# Side-chain changes in a nanobody against an SMI1/KNR4 family protein

Target, an SMI1/KNR4 family protein from Bacillaceae: MQAIWAEDNMGISLESATDTTVREAEERLGVVLPLTYVALVKVQNGGSLTANAVPSPSQDIQEPYIEVEELFGIGNGGIYDSPYLIKEWDLPAGIVLFSRTGHSWLAFDYRQTKENPPIVYFEVDAETMEYPLADHFDAFLEMLYVEEGEEWEDADDEDEILTHQAFESINERKE

Starting nanobody, numbered sequentially along the chain: DVQLVESGGGLVQPGGSLRLSCAASESLRRFRVMAWYRQGPGEQRELVAVIIGDVAIDYADSVKGRFTISRDNAKNMVYLLMSNLRPEDTAVYYCNRNSGNPWGQGTQVTVSS

Predicted starting complex, target first:
Amino acid sequence: MQAIWAEDNMGISLESATDTTVREAEERLGVVLPLTYVALVKVQNGGSLTANAVPSPSQDIQEPYIEVEELFGIGNGGIYDSPYLIKEWDLPAGIVLFSRTGHSWLAFDYRQTKENPPIVYFEVDAETMEYPLADHFDAFLEMLYVEEGEEWEDADDEDEILTHQAFESINERKE
Amino acid sequence: DVQLVESGGGLVQPGGSLRLSCAASESLRRFRVMAWYRQGPGEQRELVAVIIGDVAIDYADSVKGRFTISRDNAKNMVYLLMSNLRPEDTAVYYCNRNSGNPWGQGTQVTVSS
């Protein structure tokens, strides 16, 4: 099993999450963070994922997958930026943004609950499109896979496979 | 769907310990998330422990410091070591990969003086 957090992190500056950090975040945001998200940020408080793609939630999306460049950690520059980013990007109130790729967002959807939220995907273009993605964060984590950039993979050569372990199923499409 | 078989429950006195086991029908290396849940009499099923990969672990506040989740991918097993058990820990315990996967039979833990 591959590690969840990518080996090469993009300049993460957030302090490691602790039980105290989590409780402060929950109080500030008025929510209960998913236990699986908390488990991840206690190991590393945000960053890039090794498995960085999920299948597209709708045939209306041109690409067969969506890219998950990073997970936000707890703090400024992470999930605390949600109120500002929601206003800046004209996203619905009552969500907590935990990932961004370009003009696309992943969020915990707290609009109907304060705990164990579903996961939603937003695409912001001329209009904001919203797609349900997973029932809960644990299901979202199981959807993650390594998007393959190339099909040449030799079976036993681990030295060369870090970026080409993508998409083993011929049925799935990229872009 | 993966089939998961829980075992190791029983009757124990307060302050006692038990180790629950969960055997999977498929290789655990395929499942990023493994978790333990419990359901007390007349209660909703609640998540008590999660392990993501081999290292990302957390617990519900009610069991933190007393329960330890672990996985042994070579033996295809997930464990829940429960110590300092209390009457309120009485429940049927279930393991699962995520909340959408079908539930097993569970294993009954009863903490009684």

All structures and effects of sequence changes were predicted by computation rather than measured.

## Step 1: Val33Lys and Ile52Tyr

For predicted binding, Val33Lys with Ile52Tyr was highly detrimental. In the parent (the best design so far), Val33 of CDR1 lay against target Leu141 and Glu142, and Ile52 of CDR2 against target Thr36 and Leu40. The variant could not be placed reliably. A long charged chain and a bulky ring probably fitted this partly hydrophobic surface poorly.

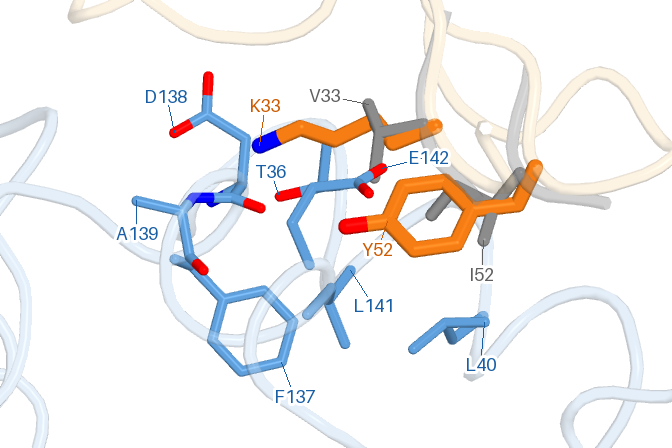
Ile52Tyr and Val33Lys overlaid on the parent's pose, with old side chains gray, new ones orange, and target residues, including Thr36, Leu40 and Leu141, blue. These views use one predicted model apiece and draw its polar contacts as dashes; the text counts only contacts that most of the models share.

## Step 2: Ile52Val, Asp54Glu and Gly100Thr

Introduced together, Ile52Val, Asp54Glu and Gly100Thr severely compromised predicted affinity. Of the original residues, only Ile52 had made steady contact with the target. No dependable complex emerged, and the contacts did not reveal which change was responsible.

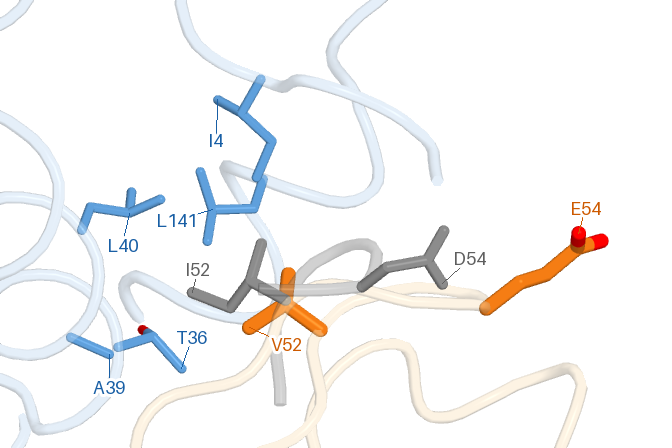
Ile52Val and Asp54Glu, with target Ile4, Thr36, Leu40 and Leu141.

## Step 3: Phe31Tyr and Ser99Thr

Phe31Tyr with Ser99Thr was flagged for a large predicted loss of affinity. Phe31 of CDR1 had only grazed target Met1 and Glu142, while the backbone of Ser99 in CDR3 had hydrogen-bonded to target Asp138. Branched threonine may have disturbed that loop, but the variant's placement was too uncertain to tell.

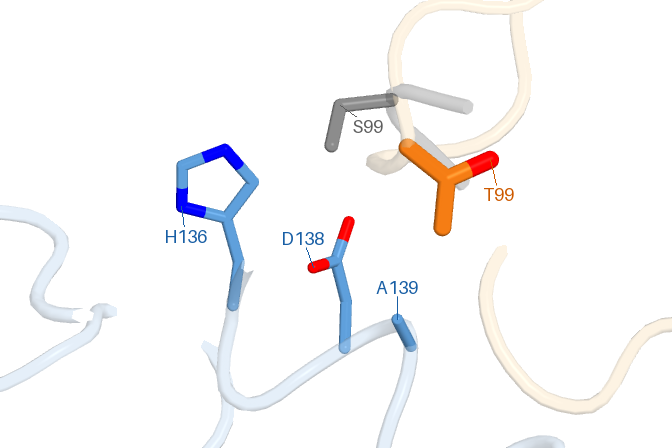
Ser99Thr, with target His136, Asp138 and Ala139.

## Step 4: Arg29Ser, Phe31Tyr and Ile57Thr

Compared with the parent, Arg29Ser, Phe31Tyr and Ile57Thr gave stronger predicted binding, and all were carried forward. Each position stayed at the fringe: 29 and 31 near target Met1, and 57 near target Ala39. Elsewhere, binder Val33 gained contact with target Asp138, and binder Asp58 with target Val38. Binder Arg97 lost its salt bridge to target Glu142, and Ser99 its hydrogen bond.

The gain may therefore have been indirect. The tolerance of Tyr31 here also cast suspicion on Ser99Thr in step 3.

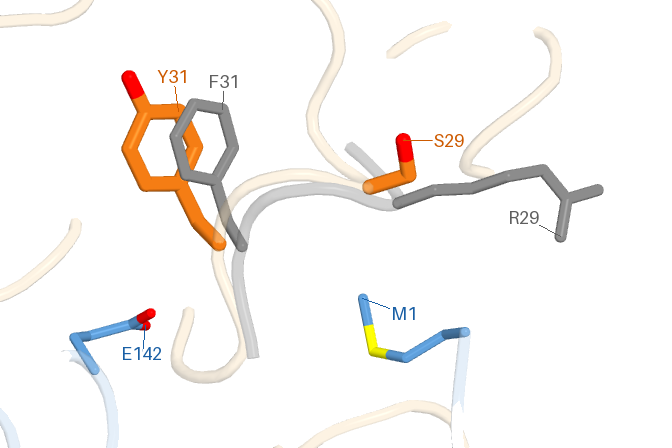
Phe31Tyr and Arg29Ser, with target Met1 and Glu142.

## Step 5: Leu28Ala and Val33Ala

For modelled binding, Leu28Ala with Val33Ala was very damaging. Leu28 had been marginal to the interface, whereas Val33 had rested on target Asp138 and Leu141. The variant had no convincing orientation, plausibly because alanine was too short to preserve the packing at position 33.

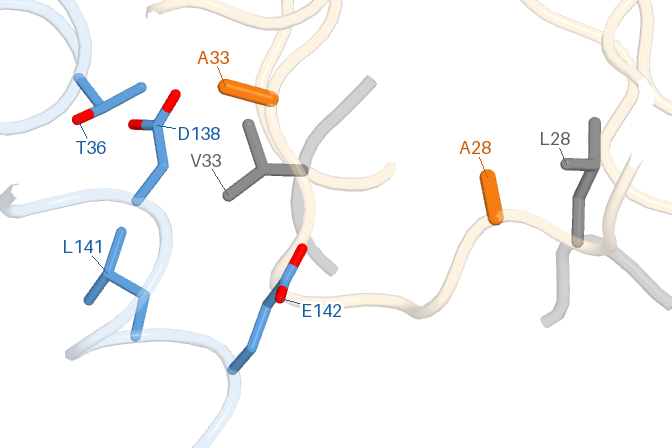
Val33Ala and Leu28Ala, with target Thr36, Asp138, Leu141 and Glu142.

## Step 6: Ile52Val and Gly53Met

Introduced into CDR2, Ile52Val and Gly53Met improved predicted affinity and were kept. Although smaller, valine retained isoleucine's contacts with target Thr36, Leu40 and Leu141. Where Gly53 had only brushed target Met1, methionine's flexible chain settled against both Met1 and Gln2. Binder Arg32 also gained packing against target Glu142. Either change could have supplied the benefit.

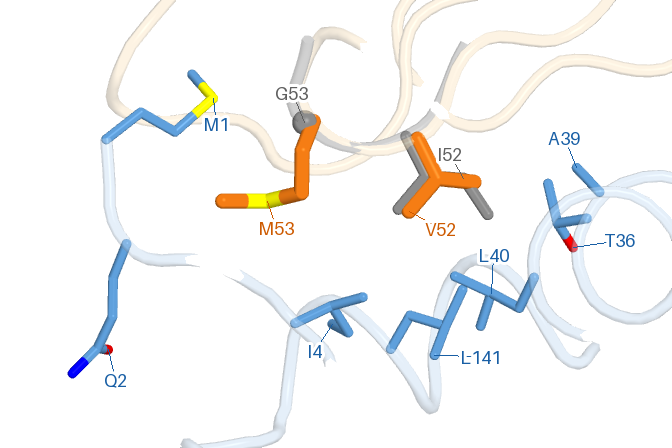
Ile52Val and Gly53Met, with target Met1, Gln2, Thr36, Leu40 and Leu141.

## Step 7: Tyr59Trp and Ser99Gly

Tyr59Trp with Ser99Gly signalled a steep fall in predicted affinity. Tyr59 had made only glancing contact with target Leu35, as had Ser99 with target His136. These slight contacts did not explain why the variant lacked a reliable binding mode.

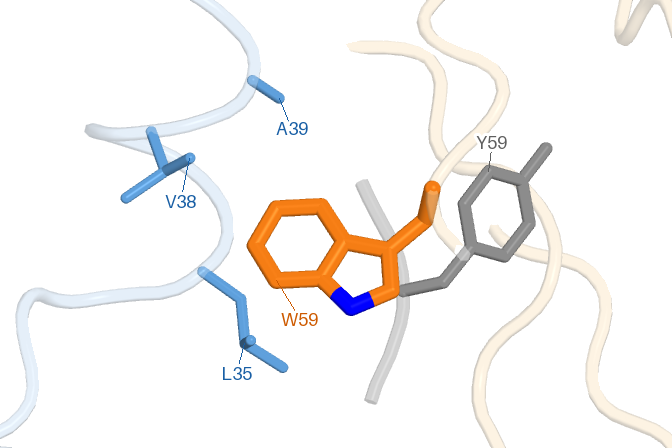
Tyr59Trp, with target Leu35, Val38 and Ala39.

## Step 8: Met53Gly and Asp54Glu

Relative to the parent, Met53Gly with Asp54Glu was predicted to bind more strongly, and this variant became the parent. Restoring glycine gave up methionine's packing, but glutamate, one methylene longer than aspartate, now lay against target Met1. So did framework Arg71, while binder Arg32 and Val52 gained contact with target Ile4.

Engaging the target's N-terminus thus appeared useful from either position 53 or 54. Val52 and Glu54 had both occurred in step 2, suggesting that Gly100Thr or the different background caused that loss.

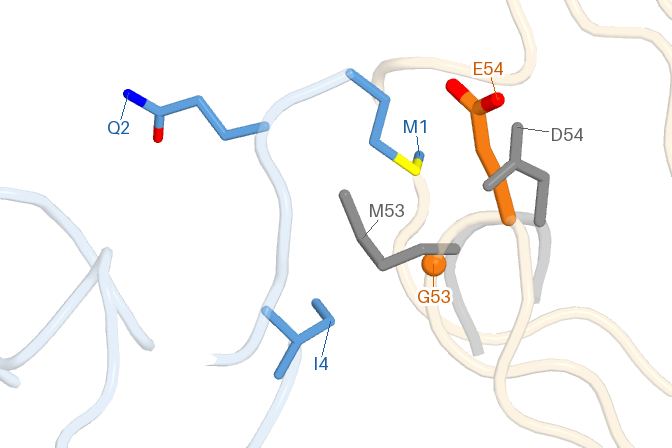
Met53Gly and Asp54Glu, with target Met1, Gln2 and Ile4.

## Step 9: Val52Ile and Ala56Lys

For computed binding, Val52Ile with Ala56Lys was strongly detrimental. Val52 had nestled among target Ile4, Thr36, Leu40 and Leu141, and Ala56 against target Ala39 and Leu40. No credible arrangement remained. Since earlier parents accommodated Ile52, the likelier cause was lysine, long and charged where a methyl group had met nonpolar helix residues.

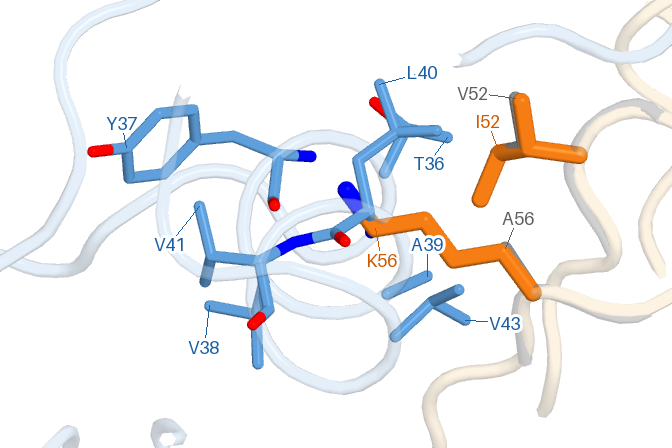
Val52Ile and Ala56Lys overlaid on the parent's pose, with target Thr36, Ala39, Leu40 and Val43.

## Step 10: Gly53Ser, Asp58Phe and Ser99Arg

Introducing Gly53Ser, Asp58Phe and Ser99Arg greatly reduced expected affinity. Asp58 had formed a salt bridge with target Lys42. Phenylalanine kept contact with target Leu35 and Val38 but lost both that bridge and the contact with target Ala39. Ser53 leaned on target Met1, and Arg99 merely skimmed target Ala139.

Binder Arg32 and Val52 also lost their packing against target Ile4, as did binder Val50 against target Leu35. The missing charge pair and looser fit probably outweighed any relief of repulsion between Asp58 and target Asp19.

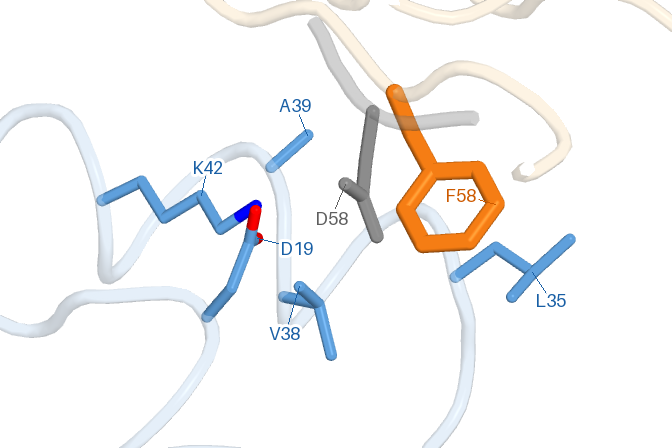
Asp58Phe, with target Asp19, Leu35, Val38, Ala39 and Lys42.

## Step 11: Val33Tyr, Val52Ile and Gly53Leu

Val33Tyr, Val52Ile and Gly53Leu pointed to a major loss of modelled affinity. Both valines had touched target Thr36 and Leu141, and Gly53 had bordered target Met1. Every change added bulk, so crowding may explain why the variant found no clear position.

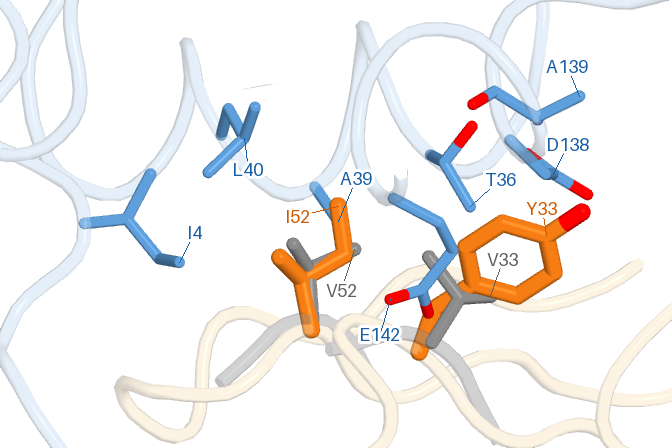
Val52Ile and Val33Tyr overlaid on the parent's pose, with target Ile4, Thr36, Leu40 and Asp138.

## Step 12: Val33Pro, Ala56Pro and Asp58Glu

Against the parent, Val33Pro, Ala56Pro and Asp58Glu gave far weaker predicted binding, with no trustworthy geometry. The backbone of Val33 had hydrogen-bonded to target Glu142, while Ala56 and Asp58 had both met target Ala39. Proline lacks an amide hydrogen and restricts the backbone, so it could have disrupted either site. Glutamate's contribution could not be separated.

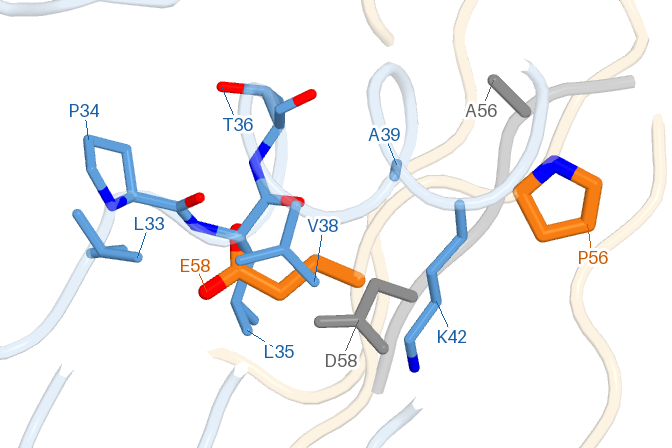
Asp58Glu and Ala56Pro overlaid on the parent's pose, with target Leu35, Val38, Ala39 and Lys42.

## Step 13: Val50Ile, Gly53Tyr and Glu54Lys

For predicted binding, Val50Ile, Gly53Tyr and Glu54Lys were together very harmful. Val50 had sat against target Leu35 and Thr36, with positions 53 and 54 beside target Met1. The new complex was poorly defined, leaving extra bulk and charge reversal both possible causes.

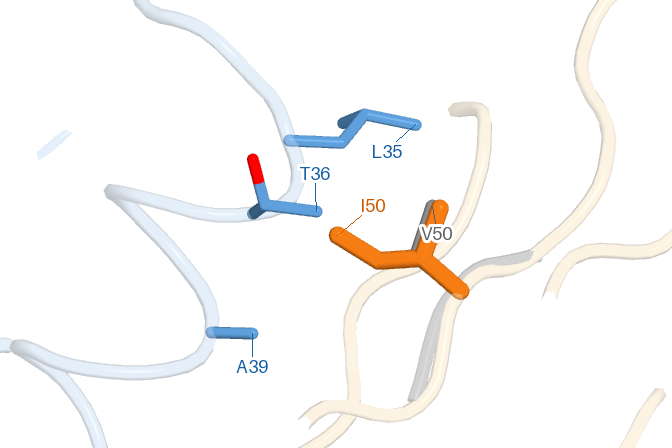
Val50Ile overlaid on the parent's pose, with target Leu35, Thr36 and Ala39.

## Step 14: Val33Arg, Val50Glu and Ser99Trp

Placed in the binder, Val33Arg, Val50Glu and Ser99Trp sharply lowered computed affinity and left its orientation unresolved. Val33 and Val50 had covered target Leu141 and Leu35, respectively. Burying charges against leucines would probably be costly, and tryptophan may also have crowded target His136.

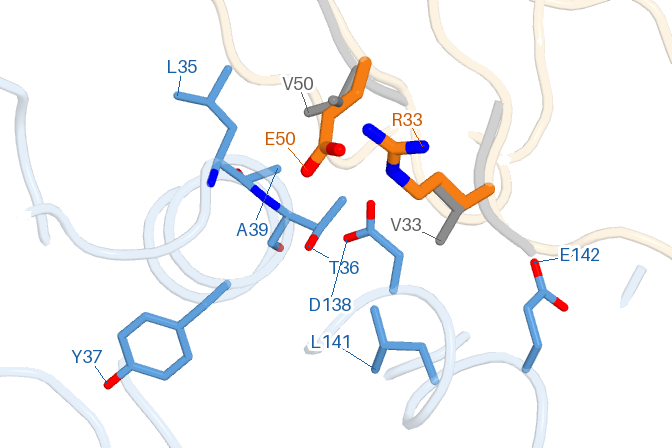
Val33Arg and Val50Glu overlaid on the parent's pose, with target Leu35, Thr36, Asp138 and Leu141.

## Step 15: Tyr31Phe, Val50Asn and Asp58Glu

Tyr31Phe, Val50Asn and Asp58Glu were flagged for a large drop in predicted affinity, without a dependable structure. Phe31 had been accommodated in the starting design, making the other changes more suspect. Asparagine put a polar amide where valine had met target Leu35, and glutamate kept the charge at 58 but may have been too long.

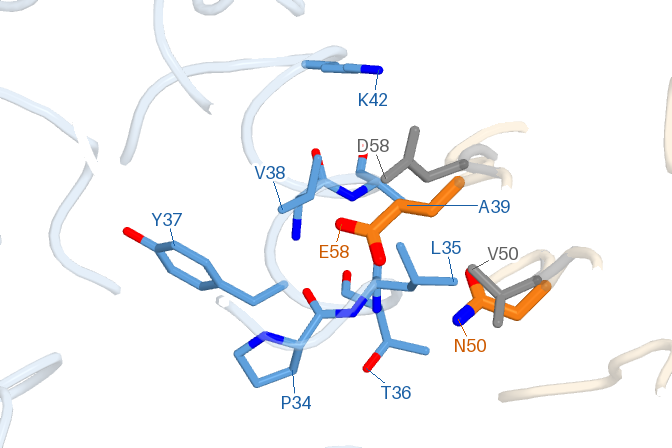
Asp58Glu and Val50Asn overlaid on the parent's pose, with target Leu35, Thr36 and Lys42.

## Step 16: Tyr31Asp and Asp58Leu

Compared with the parent, Tyr31Asp with Asp58Leu gave much weaker modelled binding and no settled placement. Leucine could not replace the salt bridge to target Lys42, and aspartate at 31 may have been repelled by target Glu142, which tyrosine had lightly touched.

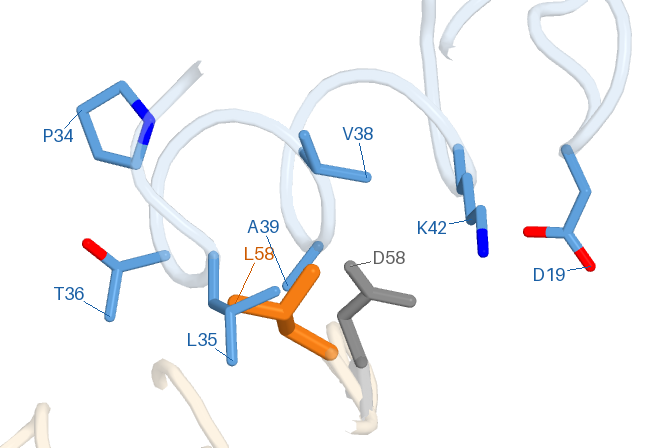
Asp58Leu overlaid on the parent's pose, with target Asp19, Leu35, Val38 and Lys42.

## The resulting design: Arg29Ser, Phe31Tyr, Ile52Val, Asp54Glu and Ile57Thr

The step 8 design was the best overall, with a confidently modelled interface and far better predicted binding than the start.

Its sequence: DVQLVESGGGLVQPGGSLRLSCAASESLSRYRVMAWYRQGPGEQRELVAVIVGEVATDYADSVKGRFTISRDNAKNMVYLLMSNLRPEDTAVYYCNRNSGNPWGQGTQVTVSS

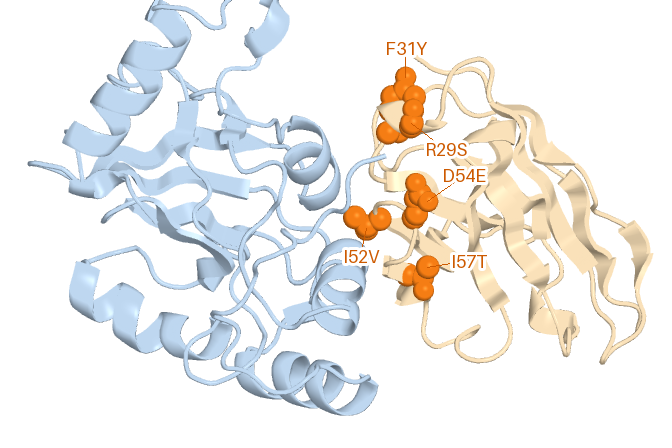
The whole final complex, with the target pale blue, the binder pale orange and side chains that differ from the start as orange spheres.

## What the predictions favored

The predictions favored compact nonpolar side chains against the target's helical surface around Leu35, Thr36, Ala39, Leu40 and Leu141. Binder Val33, Val50, Val52 and Ala56 supplied these, supported by framework Leu47.

Polar contacts surrounded this core. Binder Arg32 hydrogen-bonded to the backbone of target Leu141 and Leu144, and binder Asn98 rested on target Asp138. Binder Asp58 and Lys64 formed salt bridges with target Lys42 and Asp19, respectively. A side chain reaching target Met1, either Met53 or Glu54, accompanied gains.

Because changes always came in groups, preferences at single positions remained inferences. The predictions argued against replacing Val33 or Val50, putting lysine or proline at 56, or exchanging the short, acidic Asp58, even for glutamate. Every variant that altered Ser99 also fared poorly, although its contacts did not show why. The favored designs kept the core small and hydrophobic and varied mainly its rim.